The target is a DUF2442 domain-containing protein from the Terrabacteria group: MYIIDGIAYAGEQKPALRVSGVRPLDDFRLWVRFSTGETKIFDCKPLFKLPIFAPLRTPETFHSVYIDYGVVTWMGGTIDIAPETLYDGGAPVQEASPA

The starting binder is a nanobody (VHH) of 122 residues: EVQLLESGGGEVQPGGSLRLSCAASGSIGRLVLSSWYRQAPGKQREWVSTISTGGSTRYAESVKGRFTISRDNAKNTLYLQMSSLRAEDTAVYYCARIYESVDDPTDREMYWGQGTLVTVKP

Computed backbone of the complex, before any changes:
């Protein structure tokens, strides 16, 4: 438990996991680099069954991904994925420099 | 260092029209897309429209058929032509751009303008 501005928060105090790099790949996959230095590939297709993520089925929308304060984001904040979700669900990858 | 400056906001009667402009200066990488967003008092910022560098356009359902996004690449300027305006279109309108860094194309960030107020009189 820790306190910020007089408000108590549950859990251990440690640096929040952040995304430091993102690249949209074919077949609705994301290449993601985390604040830990690790890189992973995340398949977004399982998320499409959830209505909030359905717009990502449009390739132009999916490829408009960006990082907003360490969070993978689309459509100006309407759609995002927590870094922990990407980390826990991603597969580790040896980075080859995609050109 | 990209700076985005919106203009063209103002007061208008219901059913009226306005054209918003967003001039961009500077360059920090590769432009991916340009968008308009809006924020009404007491509400969350919402997406309005997007144009990709290839020219594909997308619109929020609430503005389809009334708003047209366009650009002038020579002037580095984004436009939003708004027609058939309604009271619910009253908001601060923001332009935004996504850029990829030249040195690290996985570093994709959105840059915002300061906003321009559109008021549709009741």
């Amino acid at each position: 438990m820790y306190i910020i501005d007089g408000i108590a928060y549950a859990g251990e105090q440690k640096p929040a996991l952040r995304v430091s790099g993102v690249r949209p790949l074919d077949d609705f996959r994301l290449w993601v680099r985390f604040s830990t230095g690790e890189t992973k590939i995340f398949d977004c297709k399982p998320l499409f069954k959830l209505p909030i993520f359905a717009p990502l089925r449009t390739p132009e929308t999916f490829h408009s991904v960006y990082i907003d304060y360490g969070v993978v984001t689309w459509m100006g904040g309407t759609i995002d994925i927590a870094p922990e979700t990407l980390y826990d669900g991603g597969a580790p990858v040896q980075e080859a420099s995609p050109a | 260092e990209v700076q985005l400056l919106e203009s063209g906001g103002g007061e208008v009667q219901p059913g009226g029209s306005l054209r918003l402009s967003c001039a961009a200066s500077g360059s920090i990488g590769r432009l991916v897309l340009s968008s308009w967003y809006r924020q009404a008092p007491g509400k969350q910022r919402e997406w309005v429209s997007t144009i990709s560098t290839g020219g594909s356009t997308r619109y929020a359902e609430s503005v389809k058929g009334r708003f047209t996004i366009s650009r002038d690449n020579a002037k580095n300027t984004l436009y939003l032509q708004m027609s058939s305006l309604r009271a619910e279109d009253t908001a601060v309108y923001y332009c935004a751009r996504i850029y990829e860094s030249v040195d690290d194309p996985t570093d994709r960030e959105m840059y915002w303008g300061q906003g321009t107020l559109v008021t549709v009189k009741p």

The site on the target spans strand residues S20 to P24, W31, R33, Y66 and I67, helix residues E60 and H63, and loop residues T58, S64, V65, M75 and G76. The nanobody's CDR3 lies against the strands, CDR1 reaches target S64, CDR2 faces target E60, and framework Y37 rests on target M75 and G76. All structures and binding outcomes here are computed, not measured.

Step 1 is V32T in CDR1, where the valine has no consistent contact with the target. Predicted binding goes down relative to the start, so V32 stays. The variant cannot be placed on the target with confidence. Threonine is similar in shape but more polar, so the valine may help support the loop.

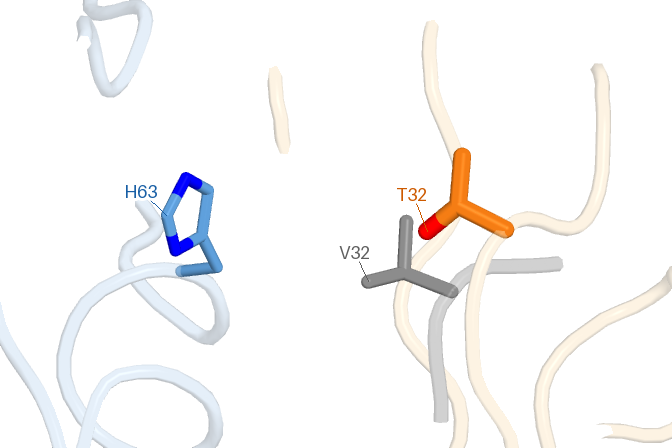
V32T beside target H63, with the old side chain in gray, the new one in orange and target residues in blue. Dashes in these pictures mark polar contacts in a single prediction; some don't hold up in repeat predictions, and the text doesn't count them.

Step 2 is R58T in CDR2, replacing an arginine that forms a salt bridge with target E60. The model says the mutation strengthens the interface, and it is carried forward. The threonine sits against E60 without pairing charges. A compact side chain may fit here at less cost than a long, flexible one.

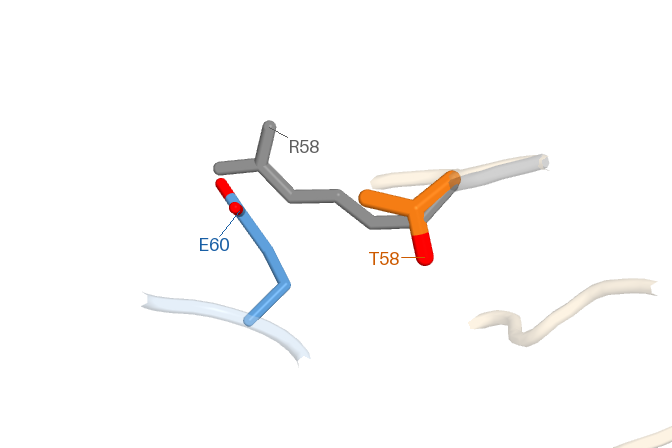
R58T beside target E60, with the old binder laid onto the new pose.

Step 3 combines P105Y and E109M in CDR3. The proline grazes target R23, and the glutamate grazes target Y66 and I67. According to the prediction, this variant binds worse than the best design so far, and both mutations are dropped. Y105 now packs against R23 and M109 against I67, while binder Q44 reaches target T78 and binder W47 meets target T58 and E60. However, binder L33 leaves target S64, and binder Y37 loses its packing and hydrogen bond with target G76. The nanobody seems to shift, though neither mutation can be singled out.

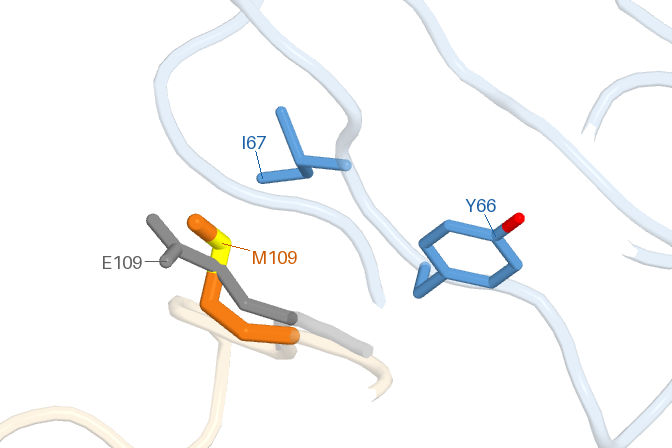
E109M beside target Y66 and I67.

Step 4 is E100N, at a CDR3 glutamate with no regular partner on the target. Computed binding falls below that of the best design so far, and E100 stays. No reliable pose emerges, so contacts do not explain the loss. The charge may matter indirectly, perhaps through the shape of the loop.

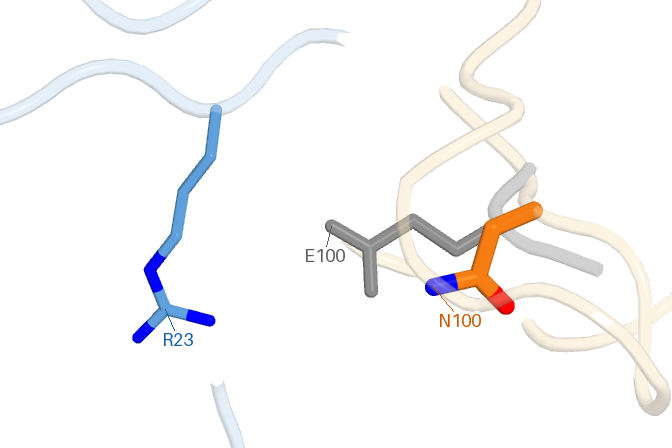
E100N with target R23.

Step 5 is R108N in CDR3. The arginine lies against target V22, P24 and Y66, hydrogen-bonds to the backbone of target H63 and V65, and pairs its own backbone with that of target I67. In the model the interface weakens greatly, and R108 stays. The bound arrangement becomes uncertain. Asparagine is probably too short to cover this surface and reach the same backbone groups.

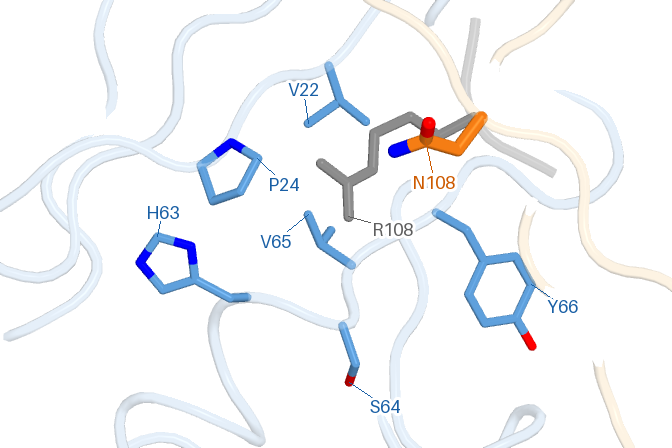
R108N laid onto the earlier design's pose, with target V22, P24 and H63 to Y66.

Step 6 is D107T, at a CDR3 aspartate that only brushes target S20 and I67. The variant is predicted to bind worse than the best design so far and is set aside. The threonine is just as peripheral, lightly touching target S20 and R33. These contacts give no clear reason, though the loop may prefer an acid here.

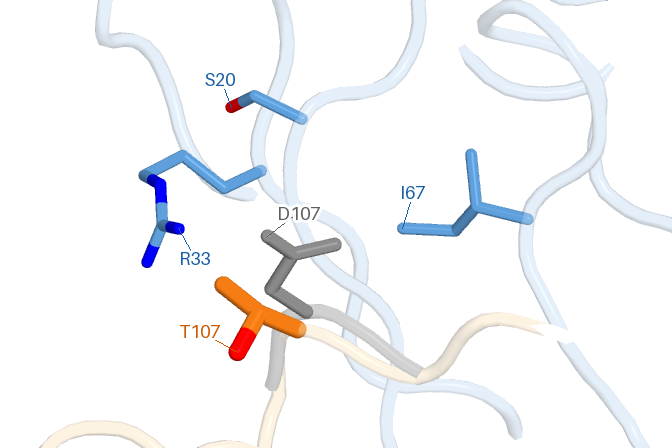
D107T beside target S20, R33 and I67.

Step 7 is R108Q, again replacing the arginine that spans target V22, P24 and Y66 and bonds to the target backbone. Predicted binding drops far below that of the best design so far, so the arginine remains. The model cannot settle on a pose. Glutamine is longer than asparagine and can also donate hydrogen bonds, which suggests that the site needs arginine's full reach, its charged guanidinium group, or both.

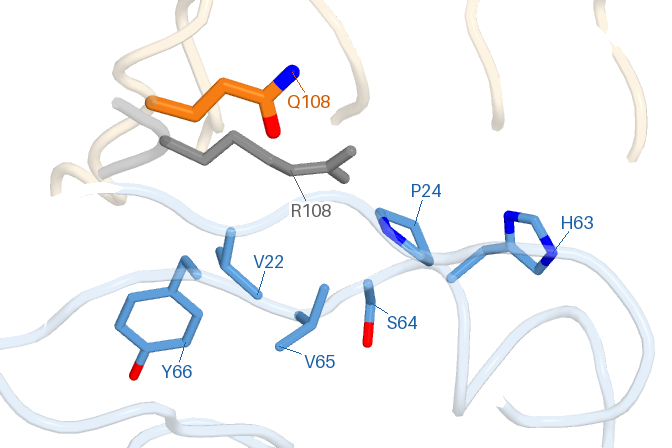
R108Q laid onto the earlier design's pose, with target V22, P24 and H63 to Y66.

Step 8 is P105T, changing only the proline that skims target R23. The model says this weakens the interface, and P105 stays. The threonine does gain a hydrogen bond to R23. Proline restricts the backbone, and its hold on the CDR3 loop may be worth more than an added contact, a reading also compatible with the variant containing P105Y.

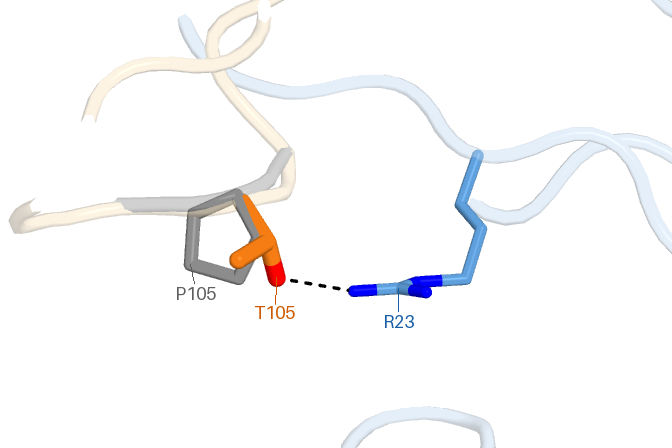
P105T beside target R23.

Step 9 is D104S in CDR3, where the aspartate forms a salt bridge with target R33. According to the prediction, the variant binds worse than the best design so far, and it is dropped. Its placement on the target is unreliable. A neutral serine cannot balance the charge of R33, which is the likely cost.

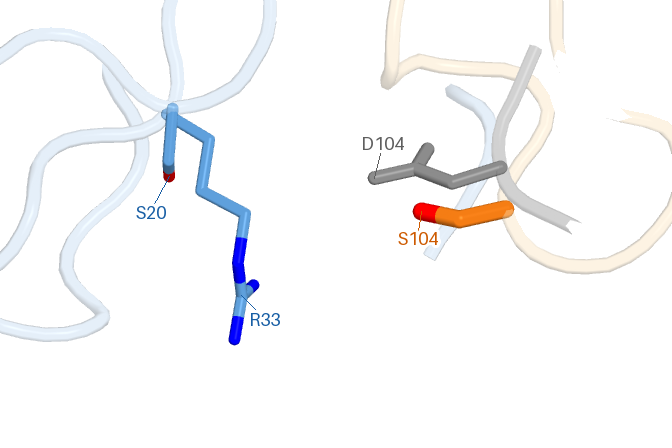
D104S with target S20 and R33.

Step 10 is L33Y in CDR1, where the leucine rests on target S64. Computed binding goes up, and the variant carrying R58T and L33Y becomes the best design so far. The tyrosine keeps the S64 contact and extends to target H63, although binder R108 no longer packs against target V22. The broader, more polar side chain may suit this polar patch better than leucine does.

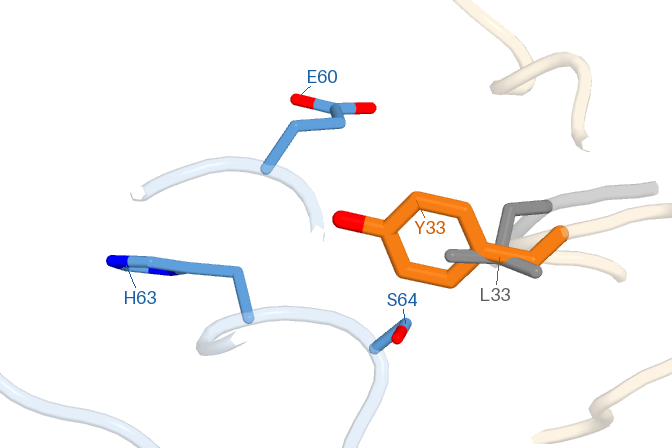
L33Y beside target E60, H63 and S64.

Step 11 pairs Y33S in CDR1 with S56Q in CDR2. The tyrosine lies on target H63 and S64, while S56 only just reaches target E60. The model says the pair strengthens the interface, and both join R58T in the best design so far. S33 hydrogen-bonds to S64, and Q56 packs against E60. Binder T58 loses its own packing on E60, while binder R108 gains packing on target V65. Either the new hydrogen bond or glutamine's longer reach could be responsible, and this step does not separate them.

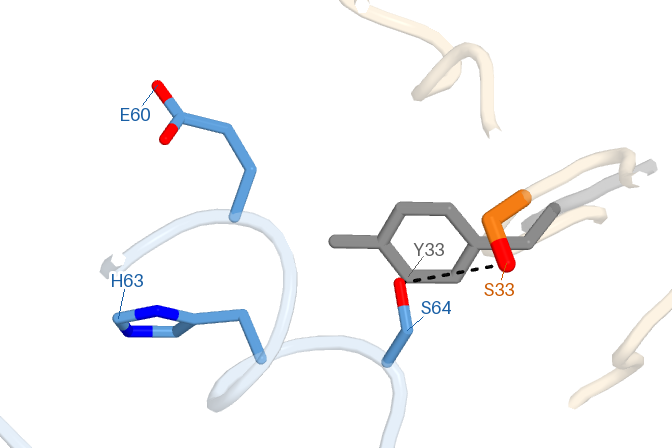
Y33S beside target E60, H63 and S64.

Step 12 is D104Y, putting an aromatic ring in place of the aspartate paired with target R33. The variant is predicted to bind far worse than the best design so far and is discarded. The tyrosine finds no lasting contact. A salt bridge appears between binder E100 and target R23, but it apparently cannot make up for the one lost at R33.

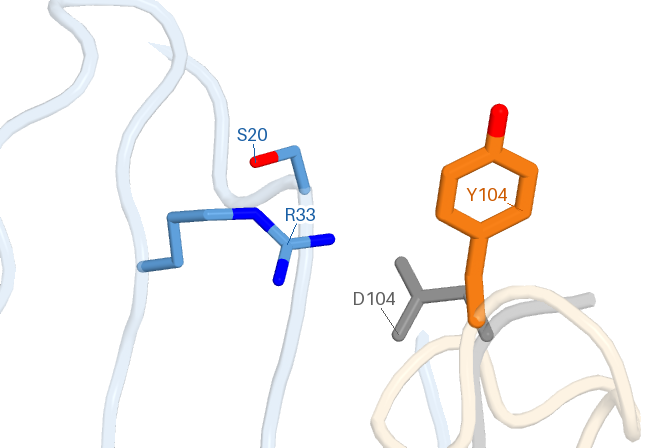
D104Y with target S20 and R33.

Step 13 is S33H, at the binder serine that hydrogen-bonds to target S64. Modelled binding is sharply down against the best design so far, and S33 stays. The histidine keeps a hydrogen bond to S64 and adds packing against it, so the contacts do not account for the drop. Size alone is a doubtful explanation, since tyrosine outranks leucine here in an earlier background.

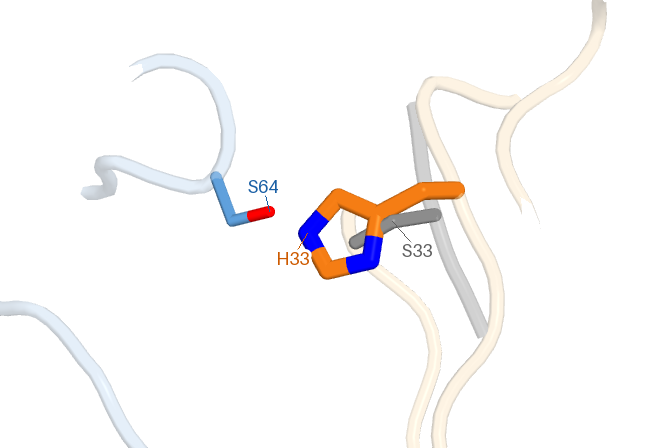
S33H beside target S64.

Step 14 is D104N, swapping the acid that pairs with target R33 for its amide. In the model the interface weakens severely, and D104 is retained. The asparagine holds no stable contact despite having nearly the same shape. With serine, tyrosine and asparagine all ranking lower, the negative charge is the likely requirement.

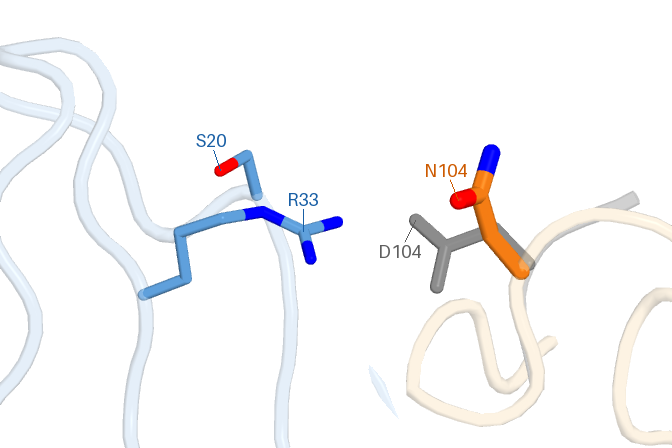
D104N with target S20 and R33.

Step 15 is T58R, restoring the starting residue. By now the binder's threonine makes only glancing contact with target T58, E60 and T61. The prediction has this variant binding worse than the best design so far, so threonine stays. The arginine packs against and hydrogen-bonds to the target's T58, without recovering its salt bridge to E60. Threonine ranks higher in both backgrounds, perhaps because arginine's contacts do not repay the cost of ordering its long side chain.

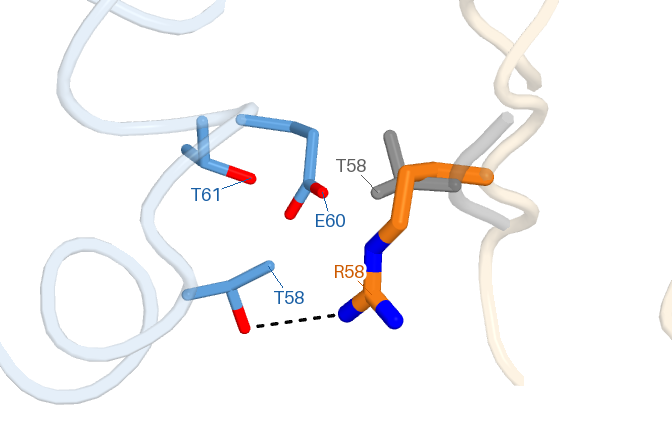
Binder T58R beside target T58, E60 and T61.

Step 16 is E109R, reversing the charge of a CDR3 residue at the edge of target Y66 and I67. Predicted binding rises, and the mutation is added to the best design so far. The arginine touches the same residues just as lightly, so direct contacts do not explain the gain. A longer-range electrostatic effect is one possibility.

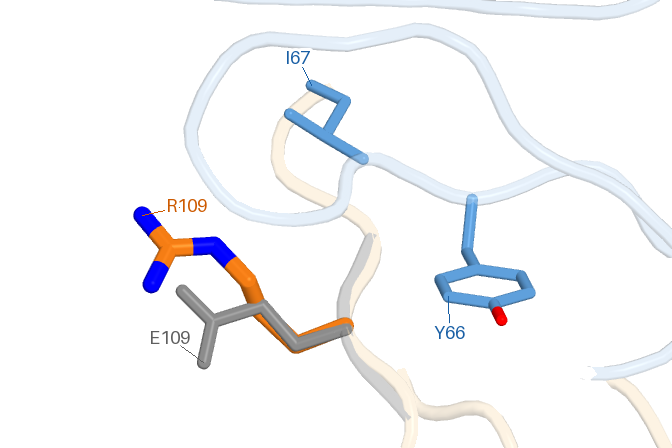
E109R beside target Y66 and I67.

Step 17 is T106V in CDR3. The threonine sits against target G21 and W31, hydrogen-bonds to target R33, and pairs backbone to backbone with target V22. The model leaves the interface about as strong as before, and T106 is kept. Valine preserves the packing and the backbone bond, loses the bond to R33, and adds packing on target V22 and R23. The extra nonpolar contact plausibly offsets the missing hydroxyl.

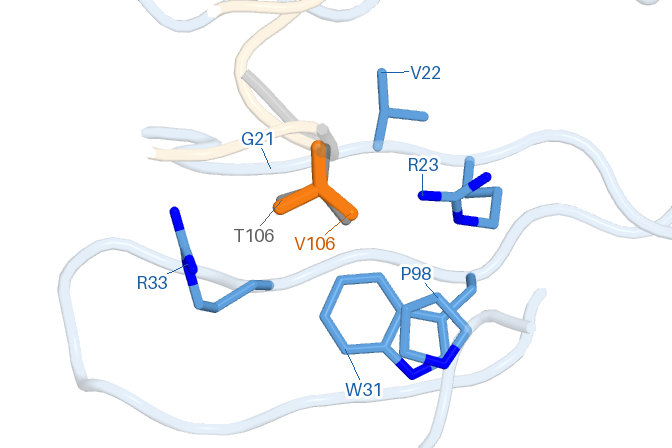
T106V with target G21, V22, R23, W31, R33 and P98.

Step 18 is D107E, lengthening an aspartate that has no persistent target contact in the current design. According to the prediction, the variant binds about as well as the best design so far, and D107 stays. The glutamate only brushes target S20 and R33. Together with the loss for D107T, this suggests that negative charge matters more here than side-chain length.

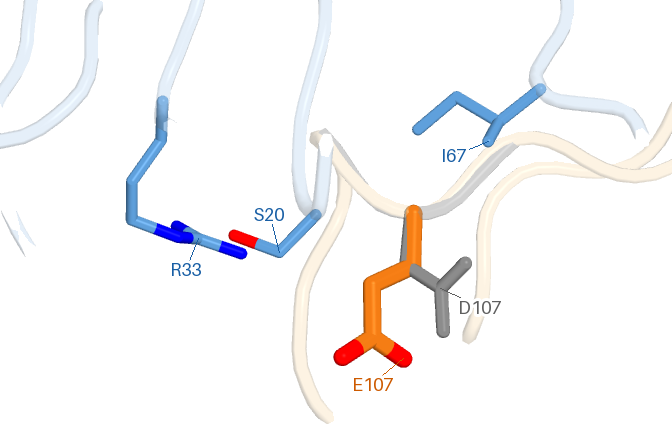
D107E with target S20, R33 and I67.

The best design overall comes from step 16 and carries L33S, S56Q, R58T and E109R relative to the start. It is predicted to bind far better than the start, and its interface is modelled with confidence.

Its sequence is: EVQLLESGGGEVQPGGSLRLSCAASGSIGRLVSSSWYRQAPGKQREWVSTISTGGQTTYAESVKGRFTISRDNAKNTLYLQMSSLRAEDTAVYYCARIYESVDDPTDRRMYWGQGTLVTVKP

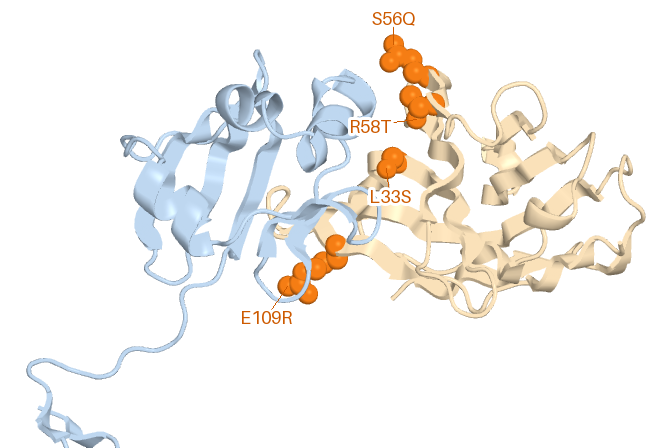
The whole final complex, with the target in pale blue, the binder in pale orange and the side chains that differ from the start as orange spheres.

The predictions favor a binder anchored through CDR3. Position 108 calls for arginine, which lies across target P24, V65 and Y66 and hydrogen-bonds to the target backbone. Position 104 calls for aspartate opposite target R33. Position 106 takes a small branched side chain, threonine or valine, against target G21 and W31, with its backbone paired to target V22. Around these, binder I98 and M110 cover target Y66, and framework Y37, W47 and W112 cover the target's M75 and G76 loop, although no step tests these hydrophobic and aromatic residues.

Toward target E60 and S64, the predictions favor neutral polar side chains on the binder. S52 hydrogen-bonds to E60, threonine is preferred to arginine at 58, and S33 and Q56 are favored as a pair. At the margins of the interface, the preferred binder residues are V32, E100, P105, an acid at 107 and arginine at 109, even though they touch the target little.

The changes to avoid most, by these predictions, are replacing R108 with a shorter amide, removing the charge at 104, and placing histidine at binder position 33. An added contact is not enough to justify a mutation, since several variants gain one and are still predicted to bind worse.